User: The target is the magnesium and cobalt transport protein CorA from Bacteroidota, or possibly one domain of it. I have its sequence and that of a small two-helix starting binder.
Target sequence: MKRPEIHKNSKVKAMNKGKLDWIIDQYLLEKIDESTFCNEYHNLFVNEMDVSTFTDIEYVIFSNLSDISQRFTEYKEDFKLWKGFVTAEELKQKVVETKARLKEQK
Starting binder sequence: MEEEEESEEDEEERKMKMHILPRLKKIFDSIKRDLKQEREEVYAELERTENEEEKEILKQVIEALTAQFELTEEDLELVKEEIKKQ

Predicted starting complex, target first:
Amino acid sequence: MKRPEIHKNSKVKAMNKGKLDWIIDQYLLEKIDESTFCNEYHNLFVNEMDVSTFTDIEYVIFSNLSDISQRFTEYKEDFKLWKGFVTAEELKQKVVETKARLKEQK
Amino acid sequence: MEEEEESEEDEEERKMKMHILPRLKKIFDSIKRDLKQEREEVYAELERTENEEEKEILKQVIEALTAQFELTEEDLELVKEEIKKQ
């Protein structure tokens, strides 16, 4: 059973863009589930990153994924309330697109 | 033919946009994070609840939290559009 612990080690405290890439890879490798990814990605992007170190393009790319991850829901009934919610399938597609866009910027 | 140099006014406007938008987004993202966390907690309580009247109240709470989340997203987008028009 590969469920990440909520007790992250100190590796997450390194304030660089590589941490965002790392958490993206953890999700794509199925080492963490959607809910854990969305919560950890949001925390890394909003609370731990110094956005002044991003290029404008990087900020847009990472910020868009942050916006998508915050709209993720596990609850099918949510789509009756607001069509802006994101399914797990849509989340994965967006994460794959994000990784591809980041490689294009190099 | 081009006499373009970045003016002091253009540089100051660019710096303001680069600093204001990320800070404003961080505030709205923090609000959205709190709303999402509260929604998840109410969903967990809803699954533990068997009384139908109590379930209905919890669903109304979820609806209210969702409406606030949507408004927060809309407000951020409006602010970003207004800044671009300046």
How does the starting design sit?

Advisor: Helix 1 of the binder does most of the work. Its Pro22 rests on target Val51 and Tyr59, Lys25 forms a salt bridge with target Asp67, and Lys26 lies on target Val46. Further along, Arg33 reaches target His42 and Asn43, Arg39 pairs with target Asp78, and Tyr43 meets target Tyr75 and Asp78. Helix 2 adds Glu63 and Thr66 near target Leu81, then Phe69, Glu70 and Glu73 around target Trp82. All of this, poses and changes in binding alike, is computed, and none of it has been measured.

User: Take a candidate with two substitutions in helix 2, Thr66 to Asn and Phe69 to Met. What happens?

Advisor: Thr66 packs on target Leu81 and Phe85, and Phe69 on target Gln70, Arg71 and Trp82. With both replaced, computed binding goes down sharply. The model no longer places either new residue reliably, so there are no new contacts to read. Losing the aromatic ring beside Trp82 may matter, but the pair can't be separated. The starting design remains the running best.

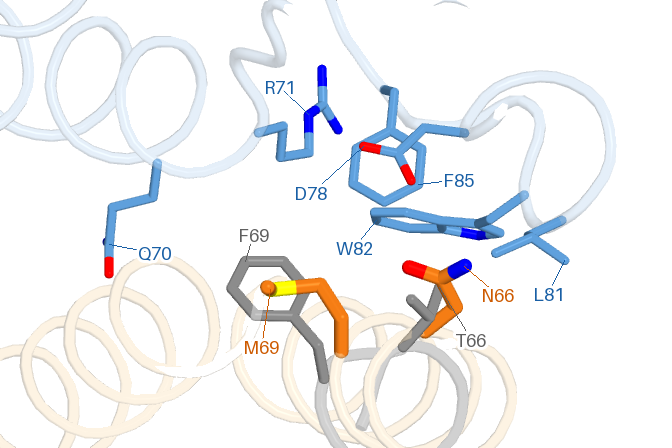
Thr66 to Asn and Phe69 to Met laid onto the earlier design's pose, with old side chains gray, new ones orange, and target residues including Leu81, Trp82 and Phe85 blue. Each close-up shows one of several predicted models, with close polar atoms joined by dashes; the text counts only contacts that most of the models share.

User: Now helix 1: Arg33 to Phe, alone. Arg33 had a hydrogen bond to lose, didn't it?

Advisor: It did, to target Asn43, along with packing on target His42. Even so, predicted binding is improved, and Phe33 is carried forward in the new running best. The ring packs on target Asn39 and His42. A likely reason is that this patch suits a sizeable side chain without a charge. Elsewhere, Pro22 loses its contacts, and target Asp67 is now paired with Lys80 instead of Lys25.

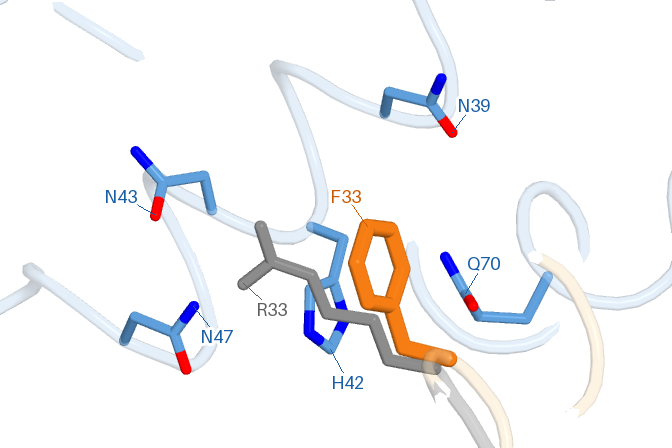
Arg33 to Phe, beside target Asn39, His42 and Asn43.

User: What about Glu73 to Pro, in the middle of helix 2?

Advisor: In the running best, Glu73 packs on target Trp82. The proline candidate is expected to be a much weaker binder, so it is dropped. Pro73 has no lasting contact with the target, and the whole pose shifts: Lys25 regains its salt bridge with target Asp67, while Lys26 leaves target Val46. Proline fits poorly inside a helix, which probably explains much of the damage.

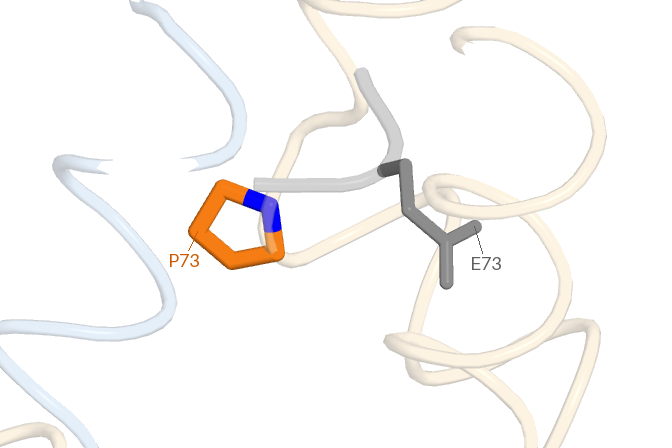
Glu73 to Pro, with the old binder laid onto the new pose and no target residue close enough to be drawn.

User: Next, Lys26 to Ser, a much shorter side chain.

Advisor: Lys26 lies along target Val46. With serine there, predicted binding is reduced, and the running best keeps its lysine. Ser26 makes no steady contact with the target. The simplest inference is size: serine is too short to cover Val46 as the long lysine chain does.

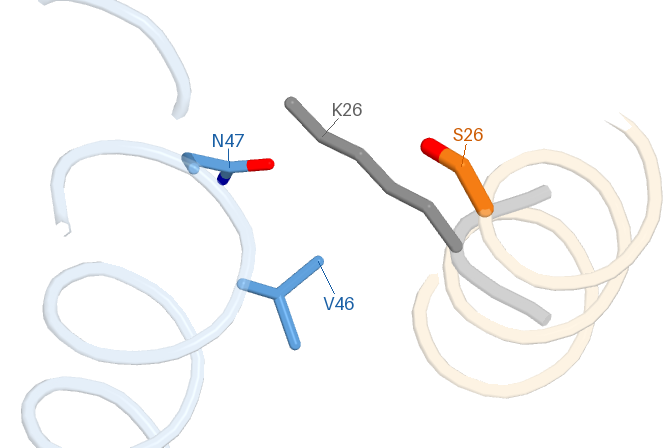
Lys26 to Ser, near target Val46 and Asn47.

User: A double candidate now: His19 to Ala in helix 1 and Glu70 to Ile in helix 2.

Advisor: His19 touches nothing steadily, whereas Glu70 both packs on target Trp82 and hydrogen-bonds to it. This candidate is expected to be a stronger binder, and both substitutions enter the running best. Ala19 still touches nothing; Ile70 gives up the hydrogen bond but stays packed on Trp82. A greasy side chain plausibly suits that large aromatic surface, though the pair was never split. Pro22 also returns to target Tyr59, and Lys25 to target Asp67.

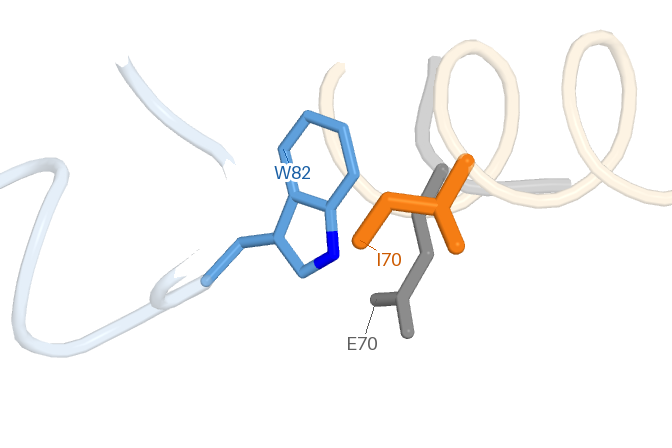
Glu70 to Ile, against target Trp82.

User: If an aromatic ring helped at 33, would one help next door? Try Lys32 to Phe.

Advisor: Lys32 packs on target Gln70 and hydrogen-bonds to it. Computed binding goes down by a large margin with phenylalanine, so Lys32 stays. Phe32 does pack on target Gln70 and Arg71, but it can't replace the lysine's hydrogen bond. Glu73 also loses a salt bridge with target Arg71. Those losses probably contribute, though they may not account for the full size of the drop.

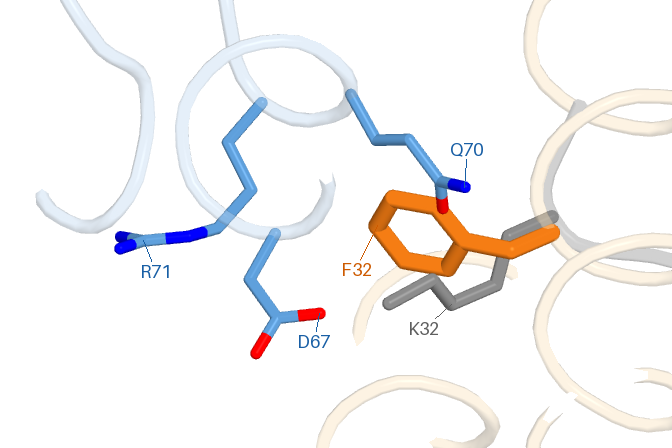
Lys32 to Phe, near target Asp67, Gln70 and Arg71.

User: Then Tyr43 to Phe together with Thr66 to Ile. Both seem mild.

Advisor: Tyr43 packs on target Tyr75 and Asp78 and hydrogen-bonds to Asp78; Thr66 packs on target Leu81 and Phe85. Mild or not, the candidate is expected to be a far weaker binder, and neither substitution is kept. The model has no trustworthy placement for either new residue. Phenylalanine lacks the hydroxyl that tyrosine can offer Asp78, which may be part of it, but this pair doesn't show which substitution does the harm.

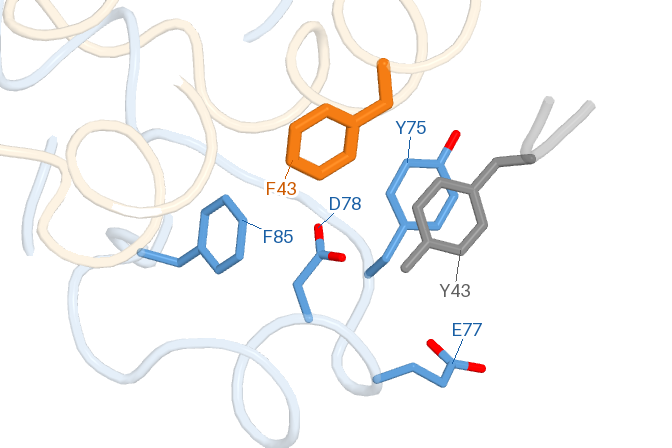
Tyr43 to Phe laid onto the earlier design's pose, near target Tyr75, Glu77, Asp78 and Phe85.

User: Asp29 sits near target Asp67, two like charges. Does Asp29 to Thr help, with Glu63 to Trp alongside?

Advisor: Asp29 also packs on target Val46, and its backbone hydrogen-bonds to target Gln70. Glu63 packs on target Leu81. Despite the removed charge clash, predicted binding is reduced, and the running best stands. Thr29 keeps the Val46 and Gln70 contacts, and Trp63 still packs on Leu81. What disappears is Lys25's salt bridge with Asp67 and Pro22's packing on target Tyr59. Losing that charge pair may cost more than easing the clash gains.

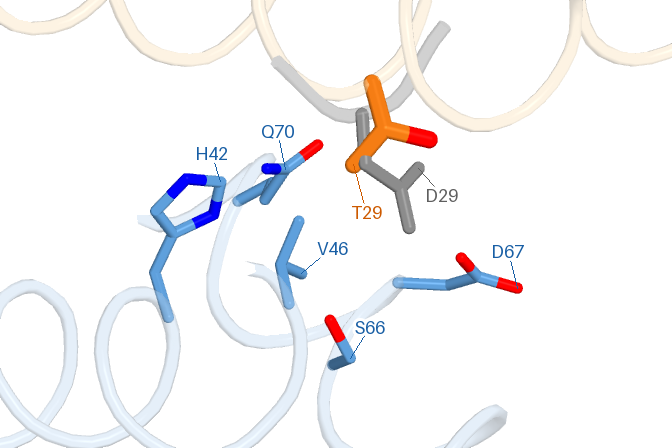
Asp29 to Thr, near target His42, Val46, Asp67 and Gln70.

User: Perhaps histidine, then: Asp29 to His, with Pro22 to Ile.

Advisor: Pro22 packs on target Val51 and Tyr59, and Asp29 sits as before. This candidate, too, is expected to be a weaker binder and is set aside. His29 keeps Val46 and gains a side-chain hydrogen bond to target Gln70, but Ile22 finds no steady contact. Lys25 again loses Asp67, although Lys80 picks it up. The lost packing at 22 is a plausible cost, but the two substitutions are not separated.

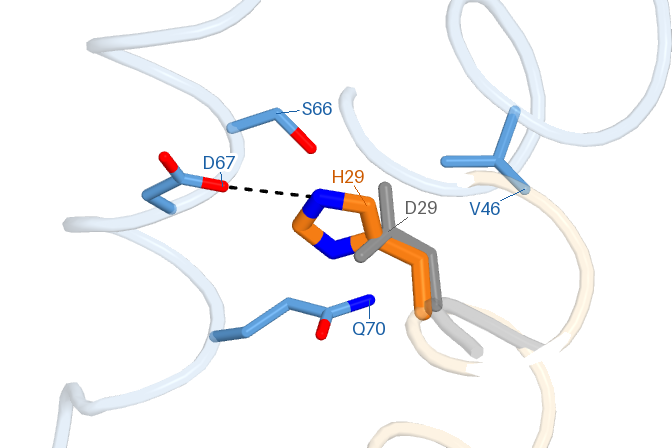
Asp29 to His, near target Val46, Asp67 and Gln70.

User: Back to Tyr43 to Phe, this time with Lys36 to His.

Advisor: Lys36 hydrogen-bonds to the backbone of target Ser69, and Tyr43 holds target Tyr75 and Asp78. Computed binding goes down steeply, so both originals remain. His36 hydrogen-bonds to target Asn39 instead, and Phe43 packs on target Tyr75 and Glu77, without the bond to Asp78. Two polar contacts are gone, a likely part of the loss. Tyr43 to Phe has now been in two badly weakened candidates, each time with a partner.

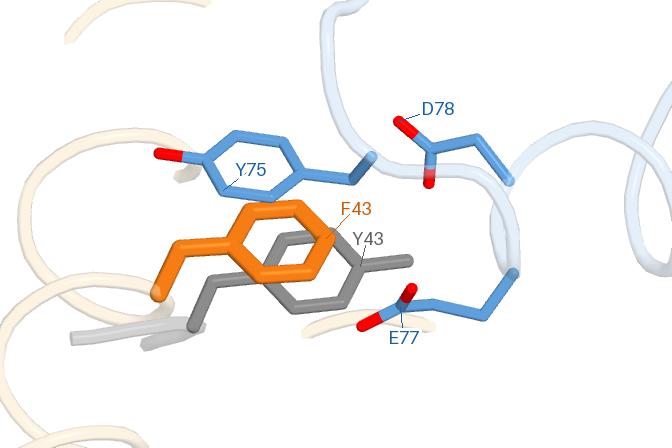
Tyr43 to Phe, beside target Tyr75, Glu77 and Asp78.

User: Pro22 to Ile again, now with Met18 to Lys?

Advisor: Met18 has no steady contact, and Pro22 packs on target Val51 and Tyr59. Here predicted binding is improved, and both substitutions join the running best. Lys18 forms a salt bridge with target Asp56, and Ile22 packs on Tyr59. Lys26 also gains a hydrogen bond to the backbone of target Met49. The new pairing of opposite charges is a reasonable explanation, though Ile22 may contribute.

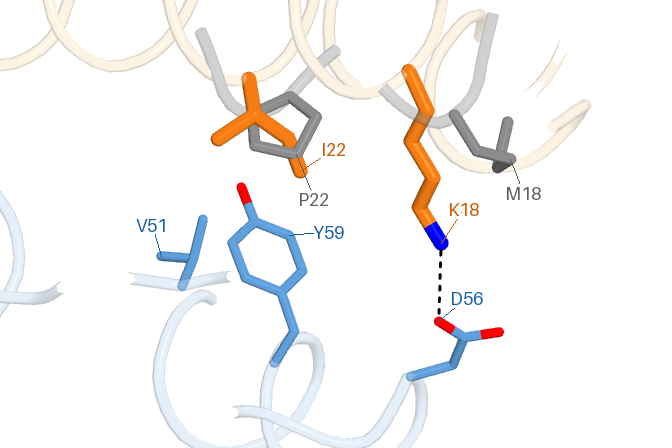
Pro22 to Ile and Met18 to Lys, near target Val51, Asp56 and Tyr59.

User: Does Asp29 tolerate a greasy residue? Say Asp29 to Leu, plus Lys85 to Asn.

Advisor: Asp29 packs on target Val46 near the like-charged Asp67; Lys85 touches nothing steadily. The candidate is expected to be a weaker binder, so neither substitution is kept. Leu29 still packs on Val46, and its backbone bonds to target Gln70, while Asn85 remains idle. Yet the salt bridges from Lys18 to target Asp56 and from Lys25 to Asp67 both vanish, which probably hurts.

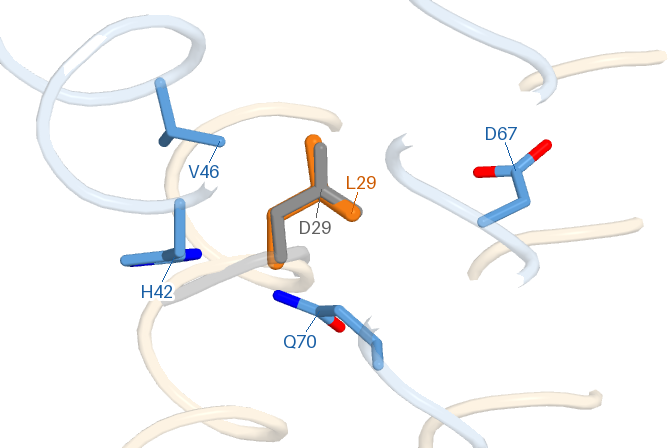
Asp29 to Leu, near target His42, Val46, Asp67 and Gln70.

User: And two residues away from the interface, Ile20 to Ala and Ala67 to Glu?

Advisor: Neither original has a steady contact with the target. Predicted binding is essentially unchanged, and the running best stays as it is. Ala20 and Glu67 make no steady contact either, which fits the flat result.

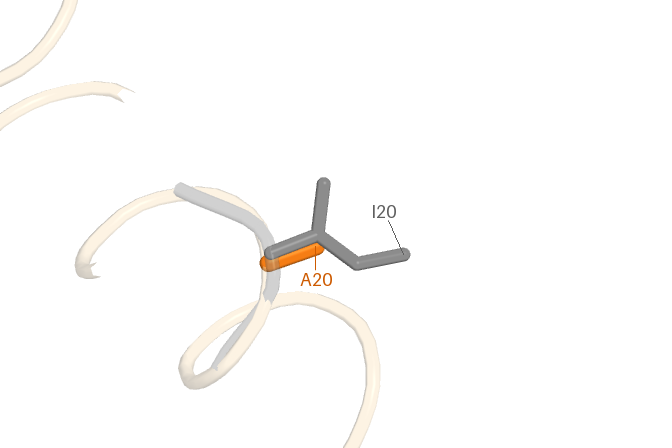
Ile20 to Ala, with no target residue close enough to be drawn.

User: Asp29 to Leu once more, with Tyr43 to Arg. Could arginine do better opposite target Asp78?

Advisor: Tyr43 already packs on target Tyr75 and hydrogen-bonds to Asp78, and Asp29 packs on target Val46. Computed binding goes down a long way, and the pair is rejected. Arg43 packs on Tyr75 and forms salt bridges with target Glu77 and Asp78; Leu29 packs on Val46 and Gln70. The added charge pairs evidently don't compensate in the model. Lys25 loses Asp67 again, but the contacts don't fully explain so large a drop.

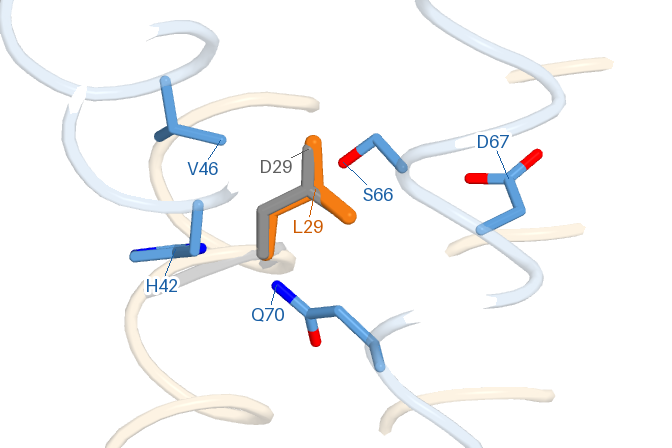
Asp29 to Leu, near target His42, Val46, Asp67 and Gln70.

User: What if Lys26 becomes Glu while Phe33 becomes Leu?

Advisor: Lys26 packs on target Val46 and bonds to the backbone of target Met49. Phe33 packs on target Asn39 and His42, with a backbone hydrogen bond to target Gln70. Predicted binding is reduced, leaving the running best in place. Glu26 only grazes Val46 and Val51, and Leu33 keeps His42 but not Asn39. Smaller, weaker coverage at both positions is the likely reason, with the shares unknown.

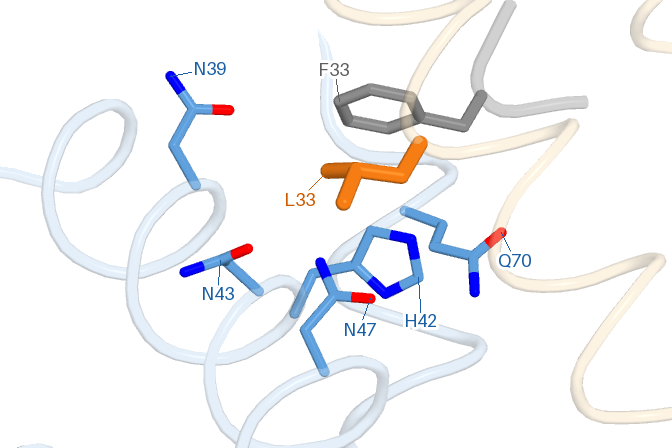
Phe33 to Leu, near target Asn39, His42 and Gln70.

User: Then a polar choice at 33: Phe33 to Gln, with Ile70 to Phe.

Advisor: Phe33 has the contacts just described, and Ile70 packs on target Trp82. This time predicted binding holds level, so the running best is not replaced. Gln33 packs on target His42 and hydrogen-bonds to target Asn39 and Gln70; Phe70 still packs on Trp82. Glutamine's polar contacts may make up for the lost ring, though a gain at one position could be hiding a loss at the other.

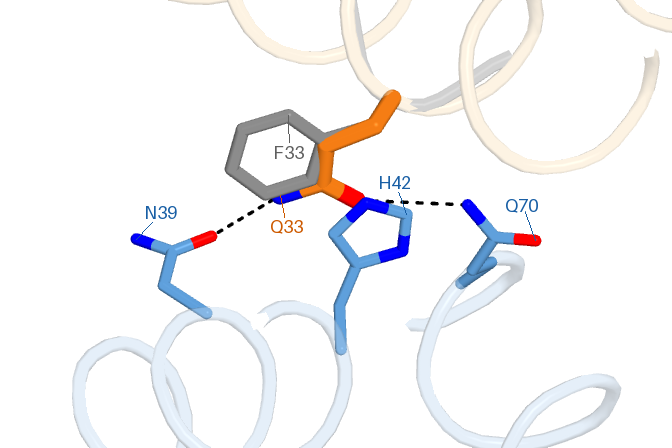
Phe33 to Gln, near target Asn39, His42 and Gln70.

User: A small one: Ser30 to Thr.

Advisor: Ser30 only brushes target His42, Val46 and Asn47. The candidate is predicted to bind about as well as the running best, which stays put. Thr30 brushes the same three residues, so one extra methyl group seems to make little difference here.

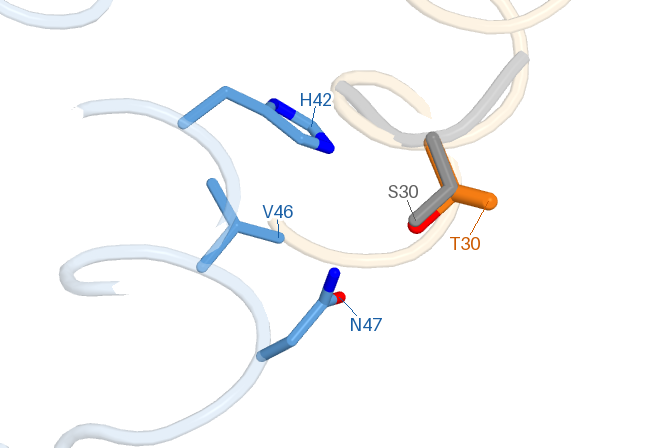
Ser30 to Thr, near target His42, Val46 and Asn47.

User: Finally, Asp29 to Leu with nothing else changed. Does that settle position 29?

Advisor: It isolates the leucine, at least. Asp29 packs on target Val46 close to Asp67. On its own, the substitution is expected to give a weaker binder, so Asp29 stays. Leu29 packs on Val46 and target Gln70 and gains a backbone bond to Gln70, but Lys25 loses its salt bridge with Asp67. Perhaps Asp29 helps keep Lys25 in place; that remains an inference.

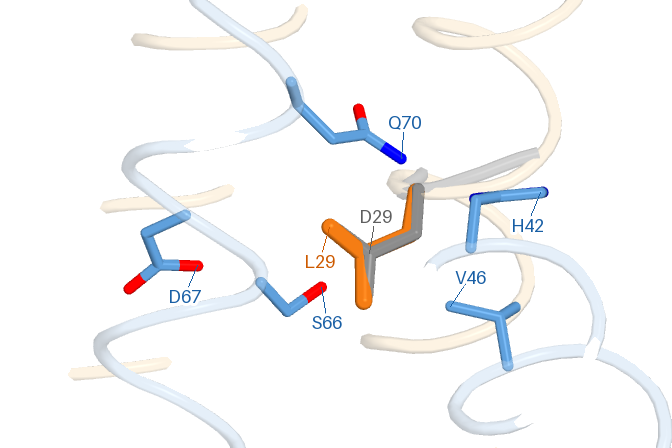
Asp29 to Leu, near target His42, Val46, Asp67 and Gln70.

User: So which design is the overall best?

Advisor: The one carrying Lys18, Ala19, Ile22, Phe33 and Ile70, which is predicted to bind far better than the start.
Final binder sequence: MEEEEESEEDEEERKMKKAILIRLKKIFDSIKFDLKQEREEVYAELERTENEEEKEILKQVIEALTAQFILTEEDLELVKEEIKKQ

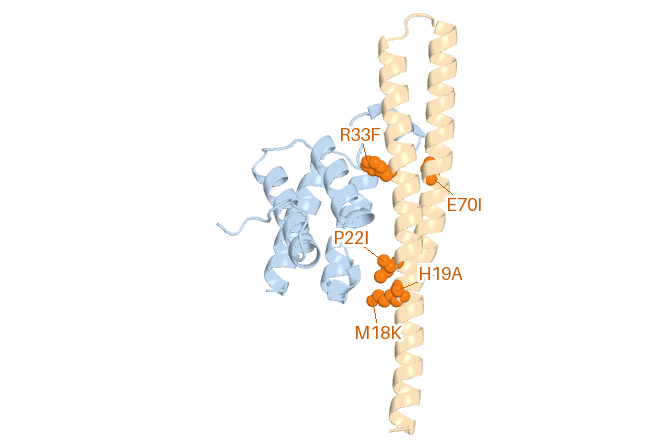
The whole final complex, target pale blue and binder pale orange, with the side chains that differ from the start as orange spheres.

User: What does this target want from a binder?

Advisor: On helix 1, the predictions favor lysines facing the target's acids: Lys18 for Asp56 and Lys25 for Asp67, though Lys18 was tested only alongside Ile22. They favor a long lysine at 26 over Val46, since serine alone costs binding, and lysine rather than phenylalanine at 32, beside Gln70. At 33, phenylalanine beats arginine; glutamine may serve too, but was tried only with a change at 70.

Keep Asp29 despite its like-charged neighbor: leucine alone is worse, and threonine and histidine appear only in weakened pairs. Keep Tyr43 by Tyr75 and Asp78. Phenylalanine there appears only in badly weakened pairs, and arginine with Leu29 does much worse than Leu29 alone.

On helix 2, Trp82 seems to want greasy or aromatic packing from 69 and 70, though no single substitution proves it. Thr66 is best left alone, with the same caution. Avoid proline at 73, and don't expect much from residues that never reach the target. Above all, a new contact is no guarantee: several candidates gain one and are still predicted to bind less well.